The target is a bacterial protein with a ribosomal eL8/eL30/eS12/Gadd45 domain: MNEAKIRTLLGLARRARKLAVGASAVEAHLRKQAIYLILLAEDAGANKERKLQNQLTSLQLKCPVIRYANKHDLGEILNHPDVAIIGVLDRHFADGIIMHAHFDGK

The starting binder is a nanobody of 122 residues: QVQLQESGGGLVQAGGSLRLSCAVSGSLSSIILLDWYRQAPGKQRELVASLNRFGEEIYADSVKGRFTITRDNAKNTVYLQMNSLKPEDTAVYYCHALDLFATRLFDEDGYWGQGTQVTVSS

This is the structural model for those sequences.
């Protein structure tokens, strides 16, 4: 994955107000069907992961989920205390992040 | 369900060109990436080019400026135009499609073609 490009896209999405940061914001935007990608910290914990799966199932949503970084790294990128979960609210940002997470950079 | 079938491989002299085609059967609506991979004998499979739903293209450094990925939605076909071919481009080329719905927690599963051989002679 291209970490530098993903960090840039997350920064741009944050400034454009196209991120839902944290579980409460993600849940609210899931109910509005406004999330095109979820980033889940690798160390988010099994309880948070299970809750997310239950929410997606209950709302019948097929939103892609990527495990990315850790809570500290996400917090650092977003200038927030430890961040376990992020929702991306724009298709172009979401697809760009998916593409650079998929591509090995070489 | 999506099925992918590559064609257009063959033997070509160095400096030559080939166009690979990948016929896609099924719905493209859930496909978020269309890719070309290649694998030379004894080497790991490598990503060569990617194309997303909004037309963004990414290429491996080794093929930039020589290869172009395109899509024809009317024909449900993905192409790889390969120009200025080198012997090191010799490989089996695979079409790949990454599905939005492969898993609830995104795994890098997707749909693979069976591959087409490209051989570049010096």
């Amino acid at each position: 994955m291209n970490e530098a490009k993903i960090r840039t896209l997350l920064g741009l999405a944050r400034r454009a107000r196209k991120l839902a940061v944290g579980a409460s914001a993600v849940e609210a935007h899931l109910r509005k069907q406004a999330i095109y990608l979820i980033l889940l910290a690798e160390d988010a914990g099994a309880n948070k992961e299970r809750k997310l799966q239950n929410q997606l199932t209950s709302l019948q949503l097929k939103c892609p989920v990527i495990r990315y970084a850790n809570k500290h790294d996400l917090g650092e990128i977003l200038n927030h205390p430890d961040v376990a979960i992020i929702g991306v609210l724009d298709r172009h940002f979401a697809d760009g992040i998916i593409m650079h997470a998929h591509f090995d950079g070489k | 369900q999506v099925q992918l079938q590559e064609s257009g491989g063959g033997l070509v002299q160095a400096g030559g060109s080939l166009r690979l085609s990948c016929a896609v059967s099924g719905s493209l609506s859930s496909i978020i990436l269309l890719d070309w991979y290649r694998q030379a004998p004894g080497k790991q499979r490598e990503l060569v080019a990617s194309l997303n739903r909004f037309g963004e293209e990414i290429y491996a450094d080794s093929v930039k400026g020589r290869f172009t990925i395109t899509r024809d939605n009317a024909k449900n076909t993905v192409y790889l135009q390969m120009n200025s071919l080198k012997p090191e481009d010799t490989a089996v080329y695979y079409c790949h499609a990454l599905d939005l719905f492969a898993t609830r927690l995104f795994d890098e599963d997707g749909y693979w073609g069976q591959g087409t051989q490209v051989t570049v002679s010096s």

Residues are numbered sequentially along each chain, not by an antibody scheme. All structures and binding effects here are model predictions, not experimental findings.

The site combines a target helix, carrying H92, D95, I98, M99 and H102, with the adjoining F103 and a loop and strand from K62 to R67. The binder's CDR1 and CDR2 loops initially rest on the helix, while CDR3 lies along the loop and strand. The starting binder is the first lead.

## Mutant 1: positions 51 and 106

If the binder is changed by L51->P/F106->Y, it is predicted to bind far less strongly. No reliable pose emerges. Binder L51 only grazes target M99, so proline may instead disturb the CDR2 backbone. Tyrosine adds a hydroxyl where F106 meets the hydrophobic target residues V65 and I66. Either mutation could be responsible.

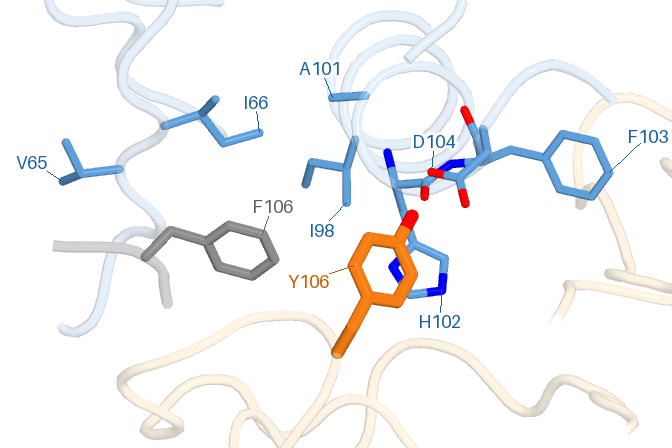
F106->Y laid onto the lead's pose near target V65 and I66, with the old side chain gray, the new one orange and target residues blue. In every panel, a dashed line is a polar contact in that particular model; the discussion ignores those that don't recur across predictions.

## Mutant 2: positions 33 and 106

For L33->F/F106->Q, the computed verdict is a severely impaired binder. The model cannot place it with confidence. Phenylalanine may be too bulky where L33 fits against target M99 and H102, and glutamine offers target V65 and I66 a polar amide in place of a hydrophobic ring.

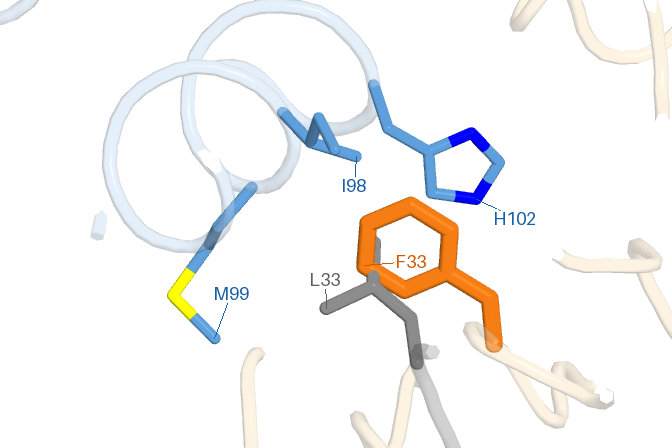
L33->F beside target I98, M99 and H102.

## Mutant 3: positions 58 and 108

Versus the current lead, I58->H/E108->I is predicted to be much the weaker binder. Its pose is uncertain. Binder I58 lies against target M99, H100 and F103, whereas E108 has no steady partner, so the more polar histidine on this largely hydrophobic patch is the likelier cause.

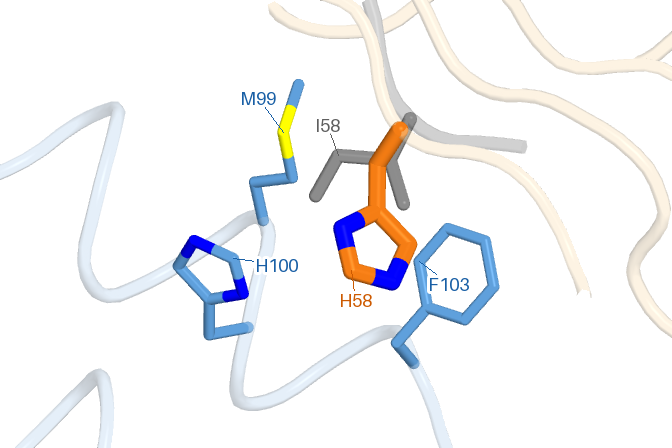
I58->H beside target M99, H100 and F103.

## Mutant 4: positions 52 and 99

The model says N52->G/D99->A greatly strengthens the interface. Binder N52 rests on target M99, while glycine only brushes D95 and M99. Its neighbour R53, however, gains hydrogen bonds to the backbone of target Y36 and, through its own backbone, to target D95. Glycine may let CDR2 settle closer. Binder position 99 has no steady contact before or after, though an indirect contribution is possible. This mutant becomes the lead.

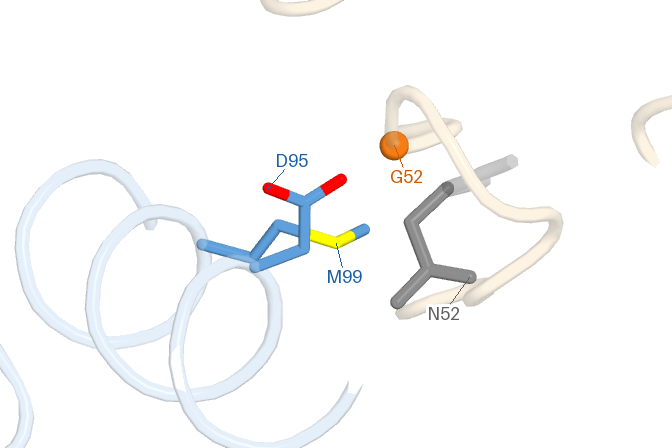
N52->G beside target D95 and M99.

## Mutant 5: positions 102 and 105

With A102->E/L105->P, the binder is expected to bind about as strongly as the current lead. The new E102 forms a salt bridge with target K62. Proline, lacking an amide hydrogen, gives up L105's backbone hydrogen bond with target V65 and meets target Q53 and L56 as the pose shifts. Gains and losses seem to cancel, and neither mutation is kept.

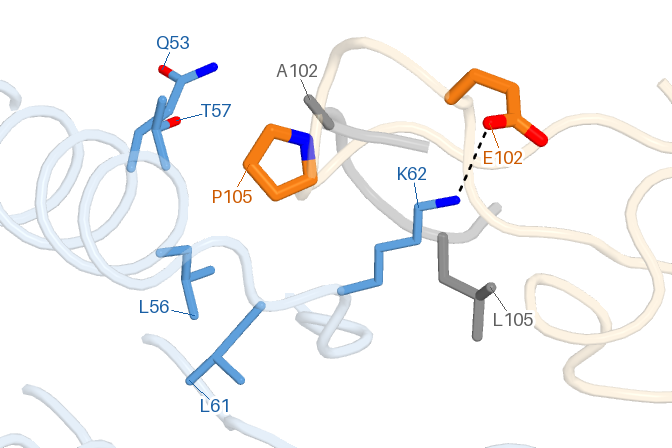
A102->E/L105->P near target Q53, L56 and K62, with the old binder laid onto the new pose.

## Mutant 6: positions 56, 57, 101 and 106

For E56->N/E57->T/F101->S/F106->L, the predicted verdict is an improved binder. Where E56 simply leans on target M99, asparagine also hydrogen-bonds to the side chain and backbone of target H92 and, through its backbone, to D95. Removing a negative charge near that aspartate plausibly helps. Binder L106 keeps hydrophobic contact with target I66 and I98 and adds P64, while T57 and S101 make little or no contact. All four mutations pass together into the new lead.

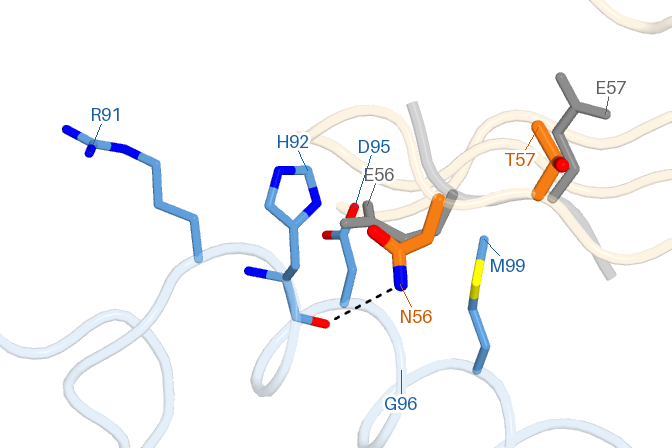
E56->N/E57->T beside target H92, D95 and M99.

## Mutant 7: positions 56 and 105

Against the current lead, N56->V/L105->P is modelled as a far weaker binder. No dependable pose is found. Valine cannot reproduce the side-chain hydrogen bonding of N56 to target H92. Proline at 105 is tolerated in mutant 5, which points to valine, although the background differs.

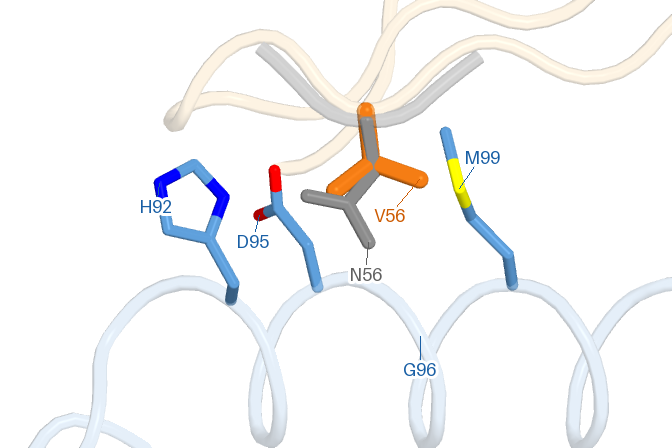
N56->V laid onto the lead's pose near target H92, D95 and M99.

## Mutant 8: positions 58 and 108

In the model, I58->L/E108->L strengthens the interface. In the current lead I58 reaches only target M99, whereas leucine also covers H100 and F103. Binder E108 hardly meets target H102, but L108 rests on target P64. Nearby, binder L106 gains contact with target E49 and L52. Both new leucines plausibly bury more nonpolar surface, and both are carried forward in the new lead.

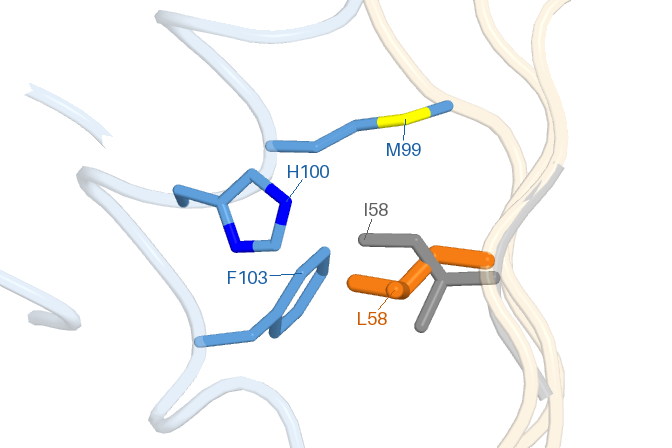
I58->L beside target M99, H100 and F103.

## Mutant 9: positions 52 and 54

If the current lead takes G52->K/F54->Q, predicted binding is far weaker. The complex has no well-defined pose. Lysine probably crowds the space that glycine leaves beside target D95 and M99, while glutamine removes the ring that lies against target Y36, R91 and D95.

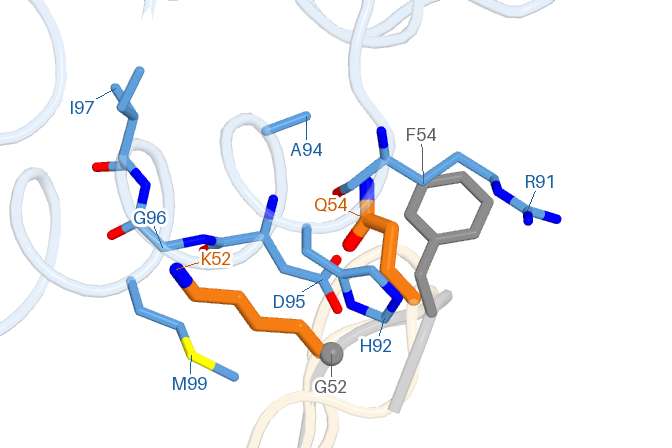
G52->K/F54->Q laid onto the lead's pose near target R91, D95 and M99.

## Mutant 10: positions 33 and 54

The computed verdict on L33->A/F54->G is a greatly impaired binder. Alanine no longer reaches target M99, and glycine loses F54's contacts with target Y36, R91 and D95. The pose shifts, and binder R53 loses its hydrogen bond to target Y36. New CDR3 contacts with target V65 apparently cannot compensate.

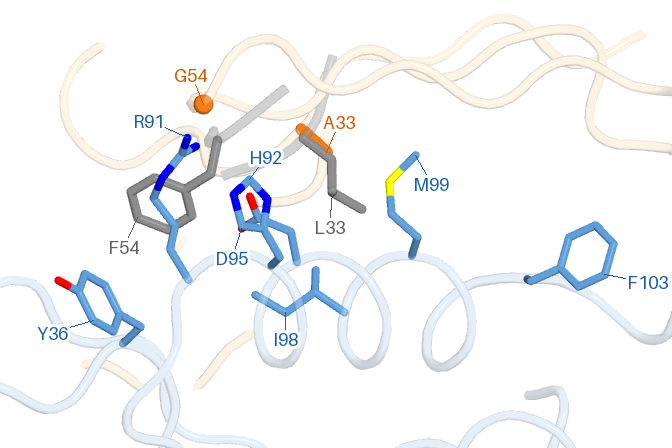
L33->A/F54->G beside target Y36, R91, D95 and M99.

## Mutant 11: positions 32 and 33

Compared with the current lead, I32->R/L33->G is expected to be much the weaker binder. Arginine trades I32's packing against target P64 and I98 for a hydrogen bond to the backbone of target K62, and glycine abandons target M99. CDR2 also loses hydrogen bonds. The new polar contact seems a poor exchange for hydrophobic cover.

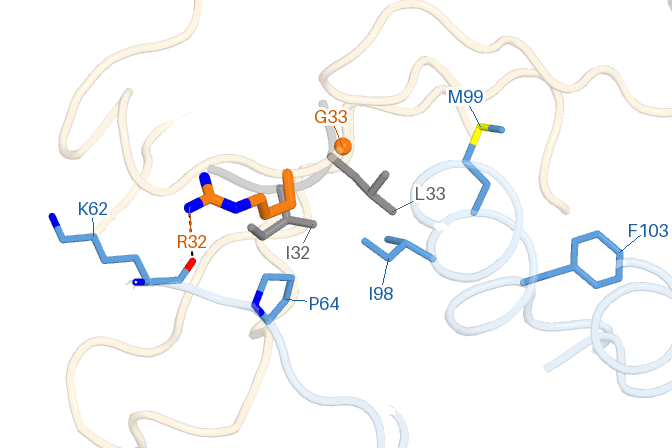
I32->R/L33->G beside target K62, P64, I98 and M99.

## Mutant 12: positions 33 and 52

The model says L33->Y/G52->T sharply weakens the interface. It settles on no trustworthy pose. Both positions face target M99, so enlarging them together may hold the binder away from the helix.

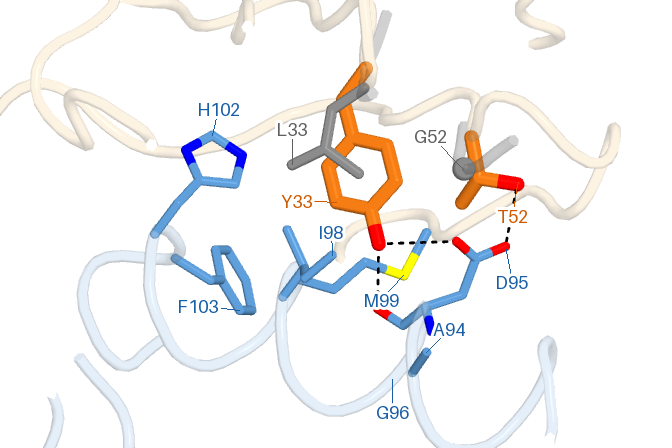
L33->Y/G52->T beside target D95, I98 and M99.

## Mutant 13: positions 50 and 105

With S50->T/L105->Q, the binder is predicted to bind less strongly. Threonine gains packing against target M99 and F103, where serine merely grazes M99. Glutamine, however, only skims target Q53, L56 and V65, whereas L105 sits against Q53. That loss may outweigh the gain.

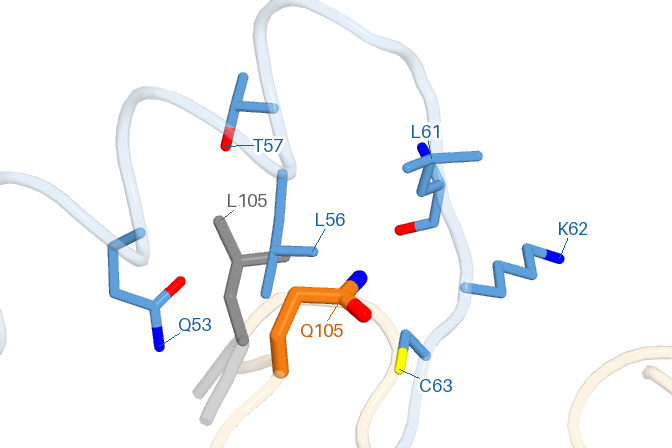
L105->Q beside target Q53 and L56.

## Mutant 14: positions 33, 52, 100 and 106

For L33->T/G52->H/L100->Y/L106->P, the modelled verdict is a severely impaired binder. Without a reliable pose, the causes cannot be separated. Histidine may crowd the target helix, and three packing leucines are replaced: L33 on target M99, L100 on target K62 and P64, and L106 on target E49, L52 and Q53.

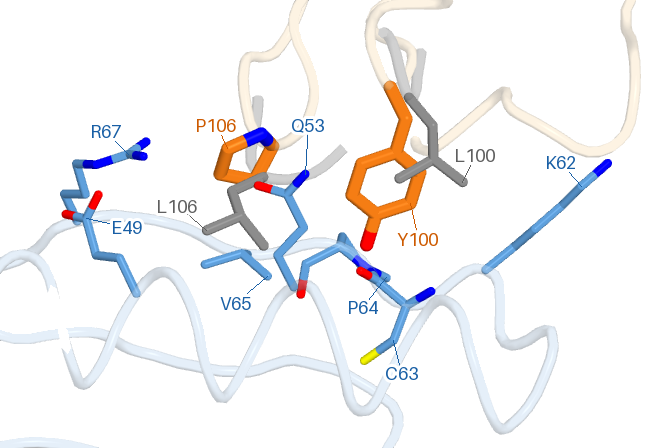
L100->Y/L106->P laid onto the lead's pose near target E49, Q53, K62 and P64.

## Mutant 15: positions 52 and 108

Versus the current lead, G52->E/L108->K is computed to be a far weaker binder. Its placement is uncertain. Glutamate would bring bulk and a like charge close to target D95, and lysine would put a charge where L108 covers the nonpolar target P64.

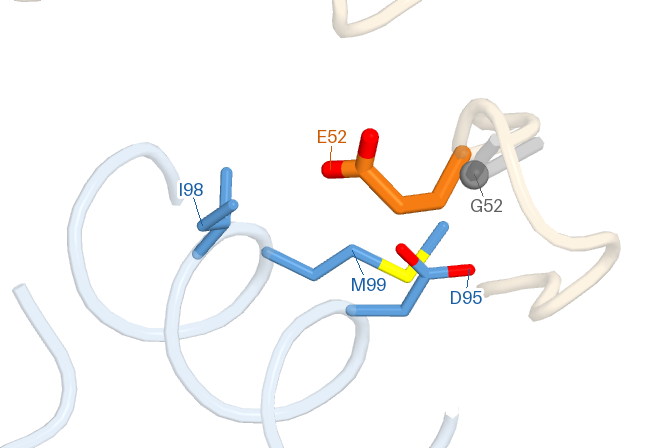
G52->E beside target D95, I98 and M99.

## Mutant 16: positions 56, 58, 106 and 108

According to the model, N56->L/L58->I/L106->K/L108->Y greatly weakens the interface. Binder position 56 loses its hydrogen bonds to target H92, and position 58 loses target H100. Binder K106 forms a salt bridge with target E49 but sits near the positive target R67. Binder Y108 leaves target P64 for H102 and a hydrogen bond to the V65 backbone. The new polar contacts appear not to repay the losses.

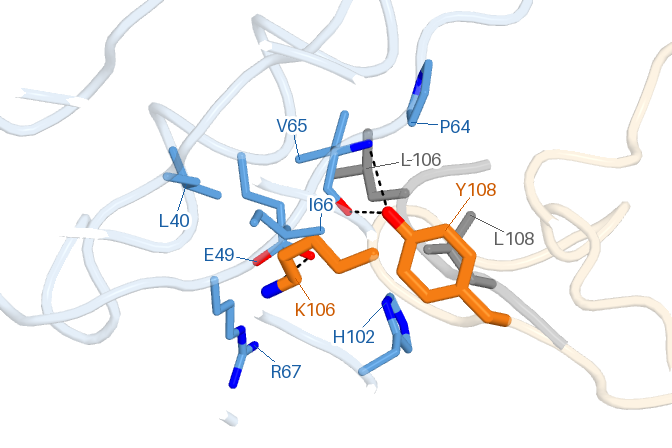
L106->K/L108->Y beside target E49, V65, R67 and H102.

## Mutant 17: positions 33 and 106

If the current lead is changed by L33->Y/L106->W, it is expected to bind far less strongly. Tyrosine spreads over target D95, I98, M99 and F103, hydrogen-bonding to the D95 backbone. Tryptophan trades target E49, L52 and R67 for L56 and V65. These ample contacts do not readily explain the result, but lost hydrogen bonds from binder S29 and R53 suggest that the rings displace neighbouring parts of the interface.

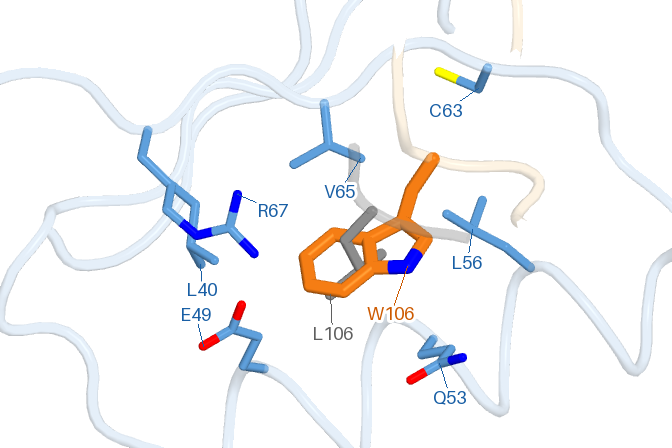
L106->W beside target E49, Q53, L56 and V65.

## The resulting binder

The best design is mutant 8, predicted to bind far more strongly than the start. It carries N52->G/E56->N/E57->T/I58->L/D99->A/F101->S/F106->L/E108->L.

Its sequence is: QVQLQESGGGLVQAGGSLRLSCAVSGSLSSIILLDWYRQAPGKQRELVASLGRFGNTLYADSVKGRFTITRDNAKNTVYLQMNSLKPEDTAVYYCHALALSATRLLDLDGYWGQGTQVTVSS

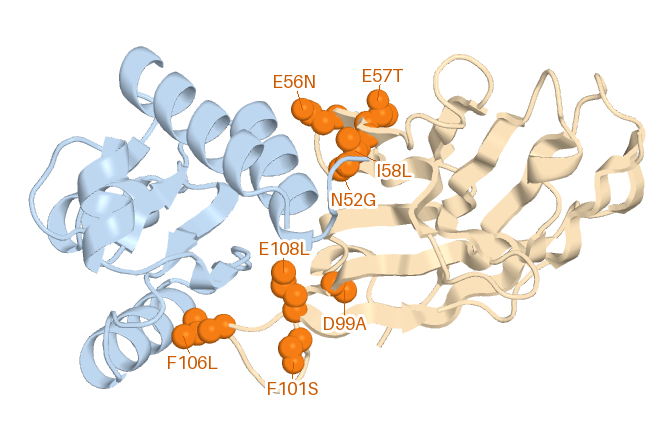
The final complex, with the target pale blue, the binder pale orange and side chains that differ from the start as orange spheres.

## What the target favors

The predictions favor a CDR2 that lies close against the target helix, with the backbone of binder residues 53 to 56 hydrogen-bonding to target D95. This arrangement goes with glycine at 52, a phenylalanine ring at 54 against target Y36 and R91, and asparagine at 56 to engage target H92.

Around this polar centre they favor medium-sized aliphatic side chains. Binder I32, L33 and L58 cover target I98, M99 and F103, binder L100 and L108 meet target P64, and binder L105 and L106 rest on the helix bearing target Q53. Binder D107 adds a salt bridge with target R67.

The changes to avoid are bulk at 52, larger or smaller residues at 33, loss of the ring at 54, hydrophobic replacements at 56, and polar, charged or bulky substitutes for the interface leucines. Because every mutant combines several mutations, these preferences are inferences from recurring patterns rather than isolated effects.